# Editing an antibody against an OmpA family protein

Our target is a bacterial OmpA family protein, or possibly one domain of it: MDGGHLIEGHTDNVGNPVSNQQLSEKRAQSVKDWLVISSNVPEGRFEVKGLGDTKPIADNQTEDGKAKNRRVEIILIPSATQ

Our starting binder is an antibody Fv, the paired heavy-chain and light-chain variable domains: VH: QVQLVQSGPEVKKPGASVKVSCKASGYTFTRFGISWVRQAPGQGLEWLGWINPKNGNTNYAQKFQGRVTMTTDTSTSTASMELRSLRSDDTAVYYCARFYNRGFYGGGSSGAAIFFPWGQGTLVTVSS VL: DIQMTQSPVSLSASVGDRVTITCRASQSIDDYLNWYQQKPGRAPKLLIYYASDSVTGGPSRFSGRGSETEFSLTISSLQPEDFATYYCQQYESEPWTFGQGTKLEIK

The predicted pose of the binder on its target:
């Protein structure tokens, strides 16, 4: 399998950007660790990226929106052309 | 489907040695570490050490340094733990457990020891 | 070495109760803490990793929280199958150490 997995961590807008960046990276790493532990996919097929609060998907002015923004996304990166 | 299957129970006399084996299946053996943990009857869990099957490196808890040897055979996906100079207080169930340590891959802290799965345990009884 | 102290050592509770078990580390372990369940005659089973992350397929009634030195495991509605001993385990630094265990009896 030549494809990969991008694991992106995200936060809401509470706290400062440096802390949110670090938290988002840590949460993405936690998900990667579990995927490696629970599957036979080599860890080199996973890439971790923290995005802090820079990519909201919901309104950070509401508690429901903040909860939606606190997330980890797993993105399948298919092999180019092959 | 990831499994660790351990060798059967052992009865030993004080002063003897015991070797417990742990055969792994369902995953790539060299991508994960193997730890050994024991539990004396009615007691809690005590870590003995780990081995990295990829390169054979080990780290033993200080209490067992000099008495324990951990090895792996990658051709059979088997980890083994030998405990020497047995005493009656070595009577315990001995478990192997797989763990993922990001440091094996060169990128993380050494503190990623999440034990999953565990073997079924091997009772070692030391009595005169 | 980092000592892990659990409380209570044992506890009795009824089906349906909310139960909380605590674990204290002798120094900061950030969130590098696992919780295990062990039933009599069985190997320990991982419930929670990274202090609060649930294993896939585990019961949702188990939740973990805490960081640094203070951690807890909560069972929101106790079931008969939750009779077991629970262990916390730190992995911030070697030697990796376990709490003494908390025996939960259903009654």
């Amino acid at each position: 399998m030549d494809g990969g997995h991008l694991i992106e961590g995200h936060t809401d807008n509470v706290g400062n950007p440096v802390s949110n960046q670090q938290l988002s990276e840590k949460r993405a790493q936690s998900v990667k660790d579990w995927l490696v532990i629970s599957s036979n996919v080599p860890e080199g097929r996973f890439e971790v990226k923290g995005l802090g609060d820079t990519k909201p998907i919901a309104d950070n002015q509401t508690e429901d929106g903040k909860a939606k923004n606190r997330r980890v996304e797993i993105i399948l990166i298919p092999s180019a052309t092959q | 489907q990831v499994q660790l299957v351990q060798s059967g129970p052992e009865v030993k006399k004080p002063g003897a040695s015991v070797k417990v084996s742990c055969k792994a299946s369902g995953y790539t053996f060299t991508r994960f570490g193997i730890s050994w943990v024991r539990q004396a009857p009615g007691q809690g869990l005590e870590w003995l050490g780990w081995i990295n099957p990829k390169n054979g490196n080990t780290n033993y808890a200080q209490k067992f340094q000099g008495r324990v040897t951990m090895t792996t055979d990658t051709s059979t996906s088997t980890a083994s733990m030998e405990l020497r100079s047995l005493r009656s207080d070595d009577t315990a169930v001995y478990y192997c457990a797989r763990f993922y340590n990001r440091g094996f891959y060169g990128g993380g802290s050494s503190g990623a020891a999440i034990f999953f799965p565990w073997g079924q345990g091997t009772l070692v009884t030391v009595s005169s | 070495d980092i000592q892990m102290t659990q409380s209570p050592v044992s506890l009795s509770a009824s089906v349906g109760d909310r139960v909380t078990i605590t674990c204290r580390a002798s120094q900061s372990i950030d969130d590098y803490l696992n919780w295990y369940q062990q039933k009599p005659g069985r190997a320990p089973k991982l419930l929670i990793y990274y202090a609060s992350d649930s294993v896939t397929g585990g019961p949702s009634r188990f939740s973990g929280r805490g960081s640094e030195t203070e951690f807890s495991l909560t069972i929101s509605s106790l079931q008969p199958e939750d009779f077991a001993t629970y262990y916390c385990q730190q992995y911030e630094s070697e030697p990796w150490t376990f709490g003494q265990g908390t025996k939960l009896e259903i009654k």

The site to keep in mind is a mostly helical stretch of the target, roughly from Leu23 to Glu43. It offers positive charges at Lys26 and Arg27, negative charges at Asp33 and Glu43, and nonpolar side chains such as Trp34, Val36 and Ile37. Residues are numbered sequentially along each chain, with no antibody numbering scheme.

Nothing here has been assayed: every structure and every effect on binding is a model's prediction. At each step, a script edits the best design so far, which we will call the template.

## 1. Heavy-chain Y100T

Here is the prediction for heavy-chain Y100T: binding is down. The edit trades a large aromatic ring in CDR-H3, the third heavy-chain binding loop, for a short, branched alcohol. Neither the starting antibody nor the variant can be placed reliably on the target, so we have no contacts to explain the drop. We keep Tyr100.

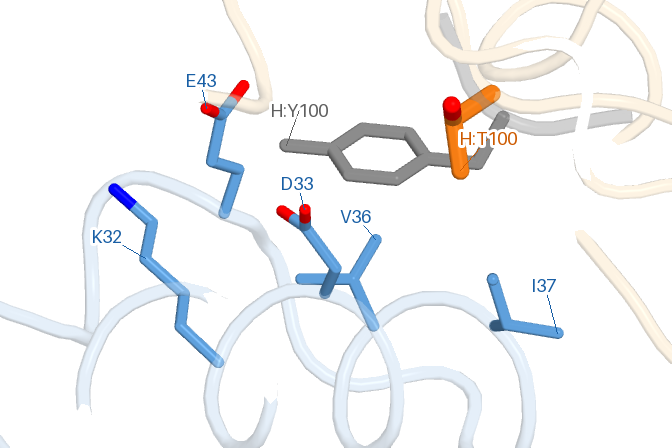
Heavy-chain Y100T, with the old side chain in gray, the new one in orange, and target residues including Asp33, Val36, Ile37 and Glu43 in blue. Each close-up shows one of several predicted models, with close polar atoms joined by dashes; the text follows the consensus of the predictions, so the two can differ.

## 2. Heavy-chain Y27S and T28S

The next variant carries heavy-chain Y27S and T28S, and the computed verdict is that it destabilizes binding. Both edits shrink side chains in CDR-H1, one removing a ring and the other a methyl group. With no trustworthy placement before or after, we cannot say what either residue touches. The starting design remains the template.

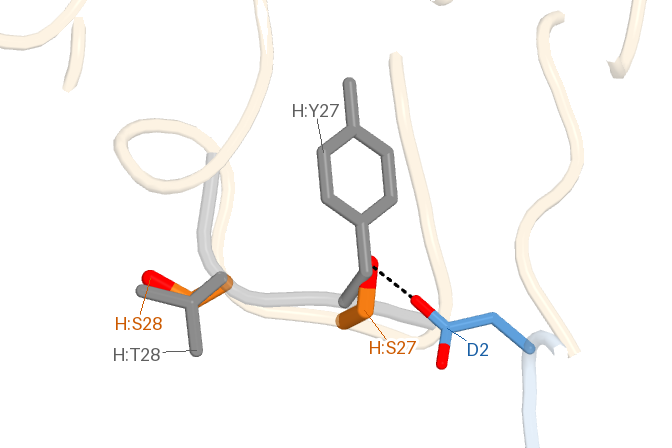
Heavy-chain Y27S and T28S with target Asp2, the old binder superimposed on the new pose.

## 3. Heavy-chain Y100I and light-chain T56M

Against the template, the variant with heavy-chain Y100I and light-chain T56M loses on predicted affinity. Each edit replaces a hydroxyl-bearing side chain with a nonpolar one, in CDR-H3 and CDR-L2 respectively. The binding geometry is still uncertain, so the cause stays open, and both edits are dropped.

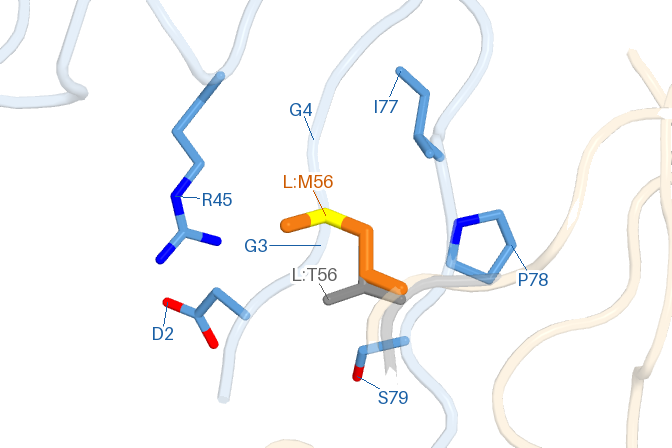
Light-chain T56M with target residues including Asp2, Arg45 and Ile77, the old binder overlaid on the new pose.

## 4. Light-chain V55H

Now take light-chain V55H: the modelled hold on the target is tighter. For the first time, the antibody settles into a credible position. The new histidine, in CDR-L2, rests against target Val31 and Trp34, and its backbone makes a hydrogen bond to Trp34.

Why might that help? Histidine reaches farther than valine and offers a flat ring, which plausibly suits the broad surface of a tryptophan. The hydrogen bond uses the binder's backbone, so it need not depend on histidine's own chemistry. This variant becomes the template.

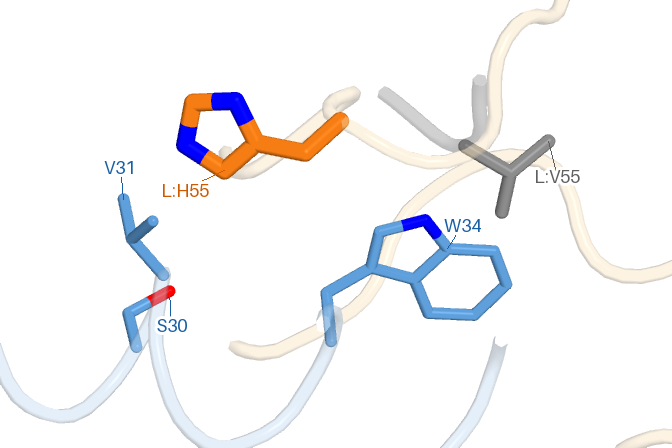
Light-chain V55H with target Ser30, Val31 and Trp34.

## 5. Heavy-chain Y27G

Heavy-chain Y27G is predicted to leave us with a poorer binder than the template. Tyr27 only grazes target Asn40, yet with glycine there the complex is no longer well defined. So faint a contact hardly explains the result. Perhaps the ring supports the shape of CDR-H1, while glycine lets the loop move. Tyr27 stays.

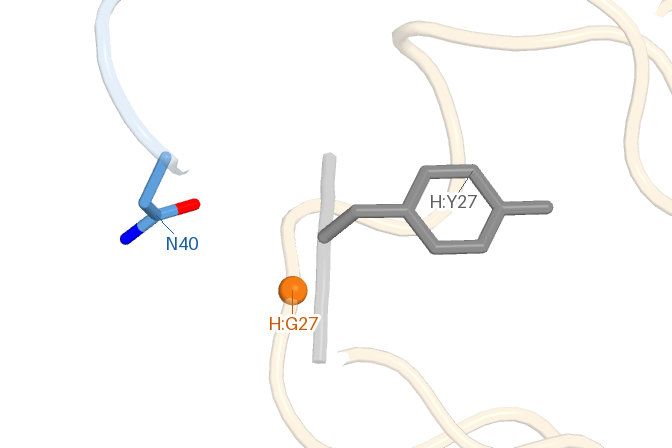
Heavy-chain Y27G with target Asn40.

## 6. Heavy-chain R102Q

When we apply heavy-chain R102Q, binding is expected to weaken. In the template, this CDR-H3 arginine lies against target Gln29 and forms a salt bridge with Asp33. The variant has no dependable placement. Glutamine can still make hydrogen bonds, but it is shorter and neutral, so the missing charge pair is a likely cause. We keep the arginine.

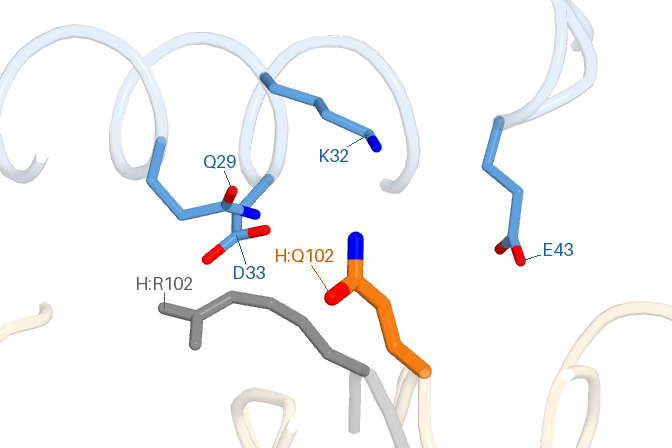
Heavy-chain R102Q with target Gln29, Lys32, Asp33 and Glu43.

## 7. Heavy-chain Y100S and light-chain Y49V

For heavy-chain Y100S with light-chain Y49V, the call is that predicted binding is sharply down. Consider what these tyrosines do in the template. Heavy-chain Tyr100 presses against target Asp33, Val36 and Ile37 and hydrogen-bonds to Glu43. Light-chain Tyr49, a framework residue, sits against target Ser30 and Trp34 and hydrogen-bonds to the Ser30 backbone.

Serine and valine are probably too short to do these jobs, and the variant's position becomes uncertain. We cannot divide the loss between the edits, and neither goes forward.

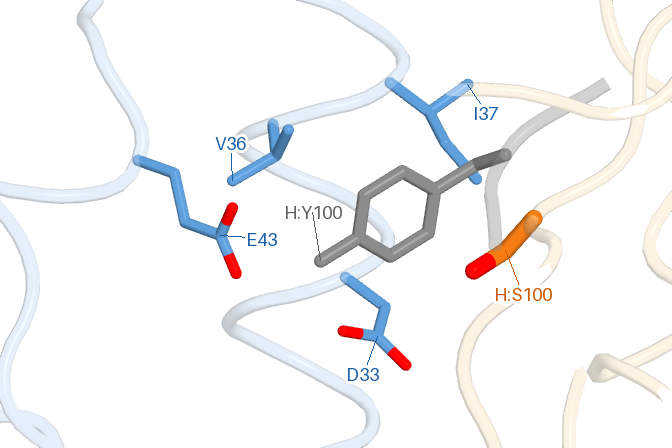
Heavy-chain Y100S with target Asp33, Val36, Ile37 and Glu43.

## 8. Heavy-chain T28A and Y100H

This variant combines heavy-chain T28A and Y100H, and is computed to be strongly destabilizing for binding. Thr28 merely brushes target Asn40, whereas Tyr100 spans Asp33, Val36, Ile37 and Glu43. The variant gives no reliable contacts to compare. We might suspect the tyrosine edit, but this step alone cannot establish that. The template is unchanged.

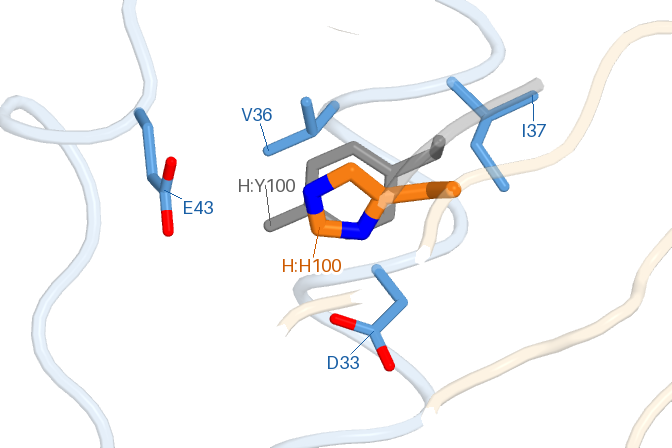
Heavy-chain Y100H with target Asp33, Val36, Ile37 and Glu43.

## 9. Heavy-chain Y100P and F116A

Set against the template, heavy-chain Y100P plus F116A loses heavily on predicted affinity. Two CDR-H3 rings go at once: Tyr100, with its packing and its hydrogen bond to target Glu43, and Phe116, which leans on target Trp34 and Ile37. No convincing complex emerges. Lost nonpolar surface is a reasonable explanation, and proline may also distort the loop. We discard both edits.

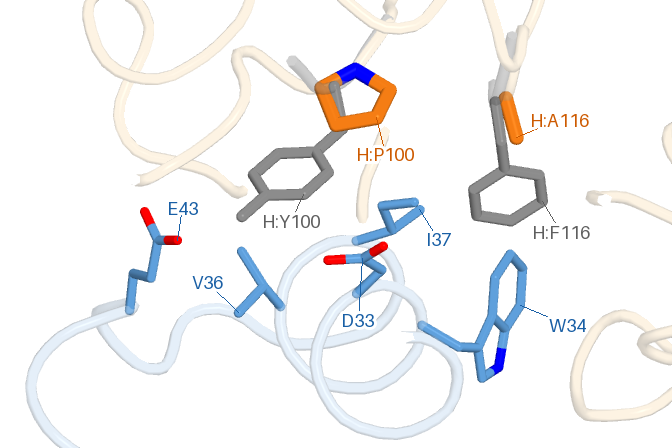
Heavy-chain Y100P and F116A with target Asp33, Trp34, Val36, Ile37 and Glu43, the variant superimposed on the earlier design's pose.

## 10. Heavy-chain Y100H

With heavy-chain Y100H alone, the modelled grip is much looser. The antibody again lacks a clear position, so this edit is enough for a large loss without the T28A of step 8. Histidine is aromatic, but smaller and more polar than tyrosine. It probably cannot both cover target Val36 and Ile37 and reach Glu43. We stay with tyrosine.

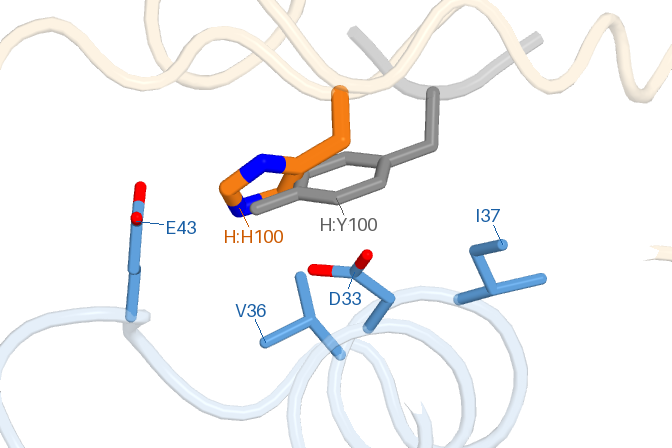
Heavy-chain Y100H shown beside target Asp33, Val36, Ile37 and Glu43.

## 11. Heavy-chain R102P

Heavy-chain R102P is predicted to make a far poorer binder. The arginine's contact with target Gln29 and its salt bridge to Asp33 give way to an unresolved interface. Like glutamine, proline removes the charge. It also constrains the backbone, which may be why this loss is larger. Arg102 remains in the template.

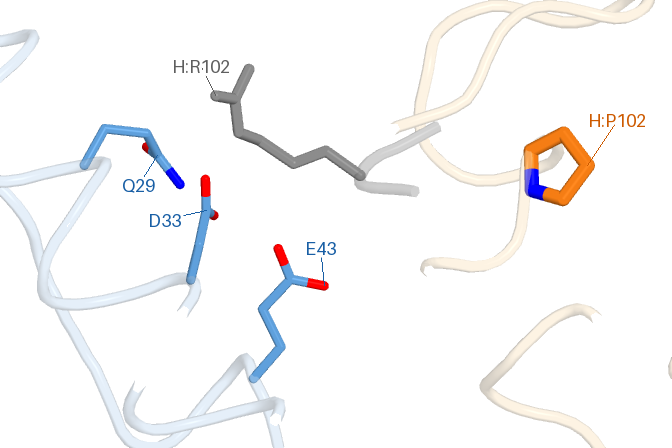
Heavy-chain R102P with target Gln29, Asp33 and Glu43, the variant overlaid on the earlier design's pose.

## 12. Heavy-chain F116Y and light-chain Y50F

Apply heavy-chain F116Y and light-chain Y50F, and binding is expected to strengthen. One ring gains a hydroxyl and the other loses one. Heavy-chain Tyr116 keeps the contacts with target Trp34 and Ile37 and adds Ser38. In CDR-L2, light-chain Tyr50 touches target Ser30 and hydrogen-bonds to Asp33; Phe50 gives up that bond and lies across Leu23, Lys26, Arg27 and Ser30. Remember that lysine and arginine have long carbon stems, which can suit a nonpolar ring.

The neighbours adjust too. Heavy-chain Ala112 meets target Asp33, and heavy-chain Ile114 shifts from target Ile37 to Trp34. Light-chain Asp31 loses its salt bridge to target Lys26, and light-chain Tyr49 its bond to the target's Ser30 backbone. Broader packing may outweigh these polar losses, though neither edit can take the credit alone. Both enter the template.

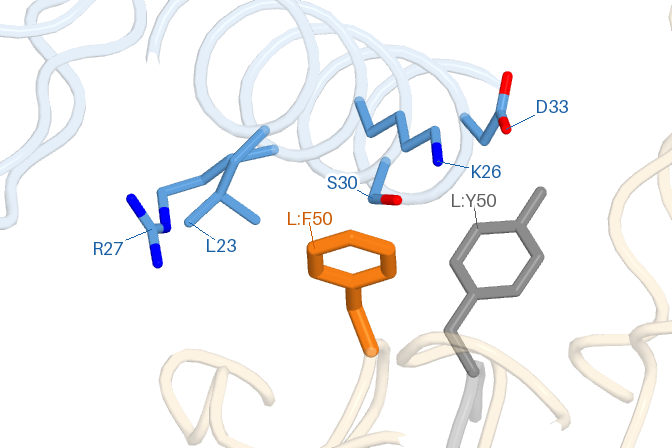
Light-chain Y50F with target Leu23, Lys26, Arg27, Ser30 and Asp33.

## 13. Light-chain D31Y and H55I

Here is the call for light-chain D31Y and H55I: predicted binding is up. In CDR-L1, Asp31 scarcely reaches target Leu23, while Tyr31 packs against it, a more natural partner for leucine. At light-chain position 55, histidine's backbone hydrogen bond to target Trp34 is replaced by isoleucine packing against that residue.

Nearby, light-chain Asp53 gains a salt bridge to target Arg27, and light-chain Thr56 a hydrogen bond to target Trp34. Heavy-chain Ala112 and Ile114 lose the contacts they have just gained. Better nonpolar matching is a plausible reading of the pair, and we carry both edits forward.

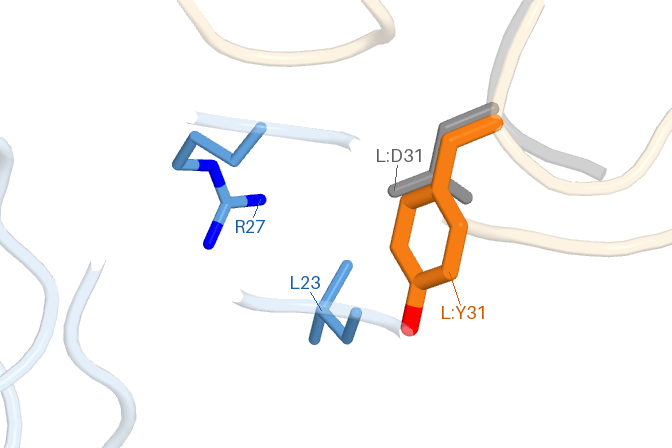
Light-chain D31Y with target Leu23 and Arg27.

## 14. Light-chain F50T and I55M

Next come light-chain F50T and I55M, and the computed verdict is a large destabilization of binding. Phe50 covers target Leu23, Lys26, Arg27 and Ser30, and Ile55 sits on target Trp34. After the edits, the antibody cannot be positioned with confidence. Threonine seems too small for the ring's role, and flexible methionine may fit less snugly than isoleucine, but we cannot separate the two effects. The template stands.

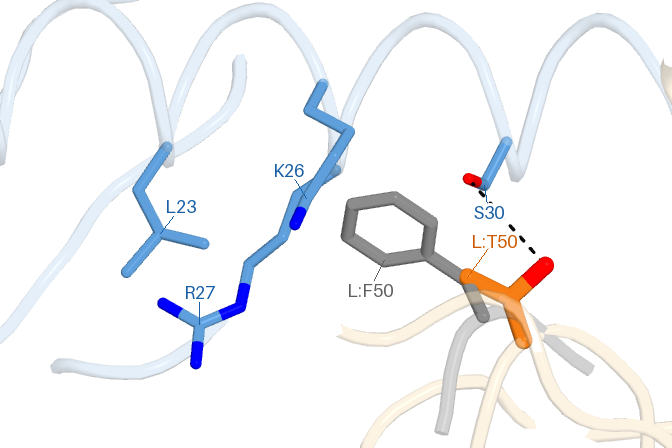
Light-chain F50T with target Leu23, Lys26, Arg27 and Ser30.

## 15. Heavy-chain F32H and Y116R

Against the template, the heavy-chain F32H and Y116R variant loses by a wide margin on predicted affinity. Yet most contacts survive. His32, in CDR-H1, touches target Val36 and Ile37 just as phenylalanine does. Heavy-chain Arg116 keeps target Trp34 but loses Ser38, and heavy-chain Ala112 regains target Asp33.

Those changes do not account for so large a drop. One possibility is the cost of burying polar or charged groups against a nonpolar surface. We keep neither edit.

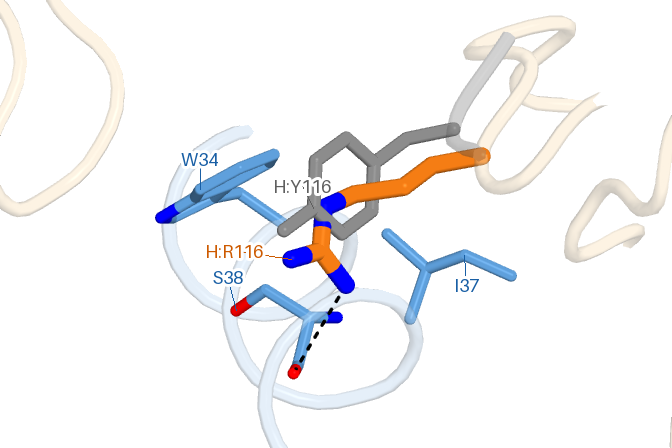
Heavy-chain Y116R with target Trp34, Ile37 and Ser38.

## 16. Heavy-chain Y27T and G103S, light-chain D53N

With heavy-chain Y27T and G103S and light-chain D53N, the predicted hold is tighter. Heavy-chain position 27 gives up its glancing contact with target Asn40, and position 103, in CDR-H3, has no consistent contact before or after. Light-chain position 53, in CDR-L2, exchanges its salt bridge to target Arg27 for a hydrogen bond to Ser30. Meanwhile, heavy-chain Arg31 gains a salt bridge to target Glu43.

The benefit could come from the new hydrogen bond or indirectly from altered loop shapes; no edit is isolated here. All three are kept.

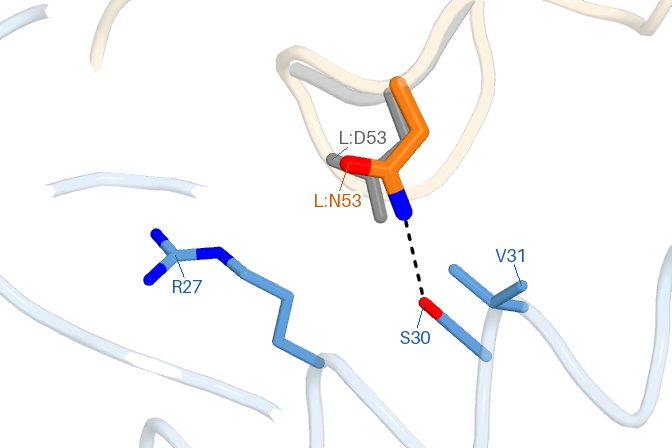
Light-chain D53N with target Arg27, Ser30 and Val31.

## What this target wants

Step 16 gives us the best design overall, with a confidently modelled interface and far better predicted binding than the start. It carries heavy-chain Y27T, G103S and F116Y, and light-chain D31Y, Y50F, D53N and V55I, the last by way of histidine.

Here is its sequence: VH: QVQLVQSGPEVKKPGASVKVSCKASGTTFTRFGISWVRQAPGQGLEWLGWINPKNGNTNYAQKFQGRVTMTTDTSTSTASMELRSLRSDDTAVYYCARFYNRSFYGGGSSGAAIFYPWGQGTLVTVSS VL: DIQMTQSPVSLSASVGDRVTITCRASQSIDYYLNWYQQKPGRAPKLLIYFASNSITGGPSRFSGRGSETEFSLTISSLQPEDFATYYCQQYESEPWTFGQGTKLEIK

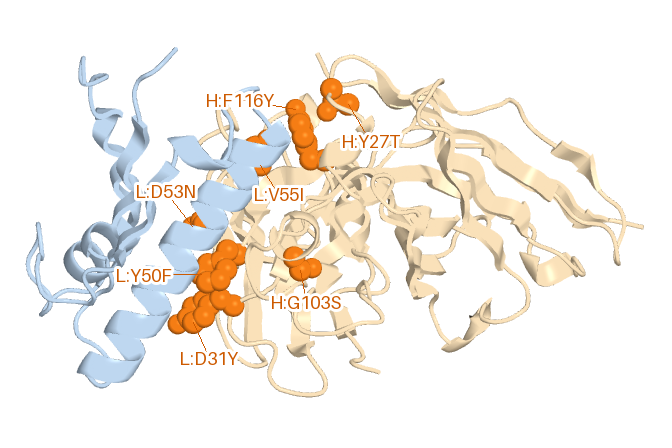
The whole final complex, with the target in pale blue, the binder in pale orange, and side chains that differ from the start as orange spheres.

So what should you take away? The predictions favor aromatic and nonpolar cover along the target's helix. Target Trp34 is surrounded by heavy-chain Tyr116 and light-chain Leu46, Tyr49, Ile55 and Thr56. Target Val36 and Ile37 meet heavy-chain Phe32 and Tyr100, while target Leu23 meets light-chain Tyr31 and Phe50.

They also favor polar partners around that core, most clearly heavy-chain Arg102 for target Asp33. Heavy-chain Arg31 and Tyr100 engage target Glu43, and light-chain Asp30 and Asn53 pair with target Lys26 and Ser30 respectively, though these bonds are not tested individually.

Above all, the predictions argue against replacing heavy-chain Tyr100 or Arg102. With less certainty, because the edits come in pairs, they discourage small residues at light-chain positions 49 and 50 or heavy-chain position 116, and histidine or arginine in place of the rings facing target Trp34, Val36 and Ile37.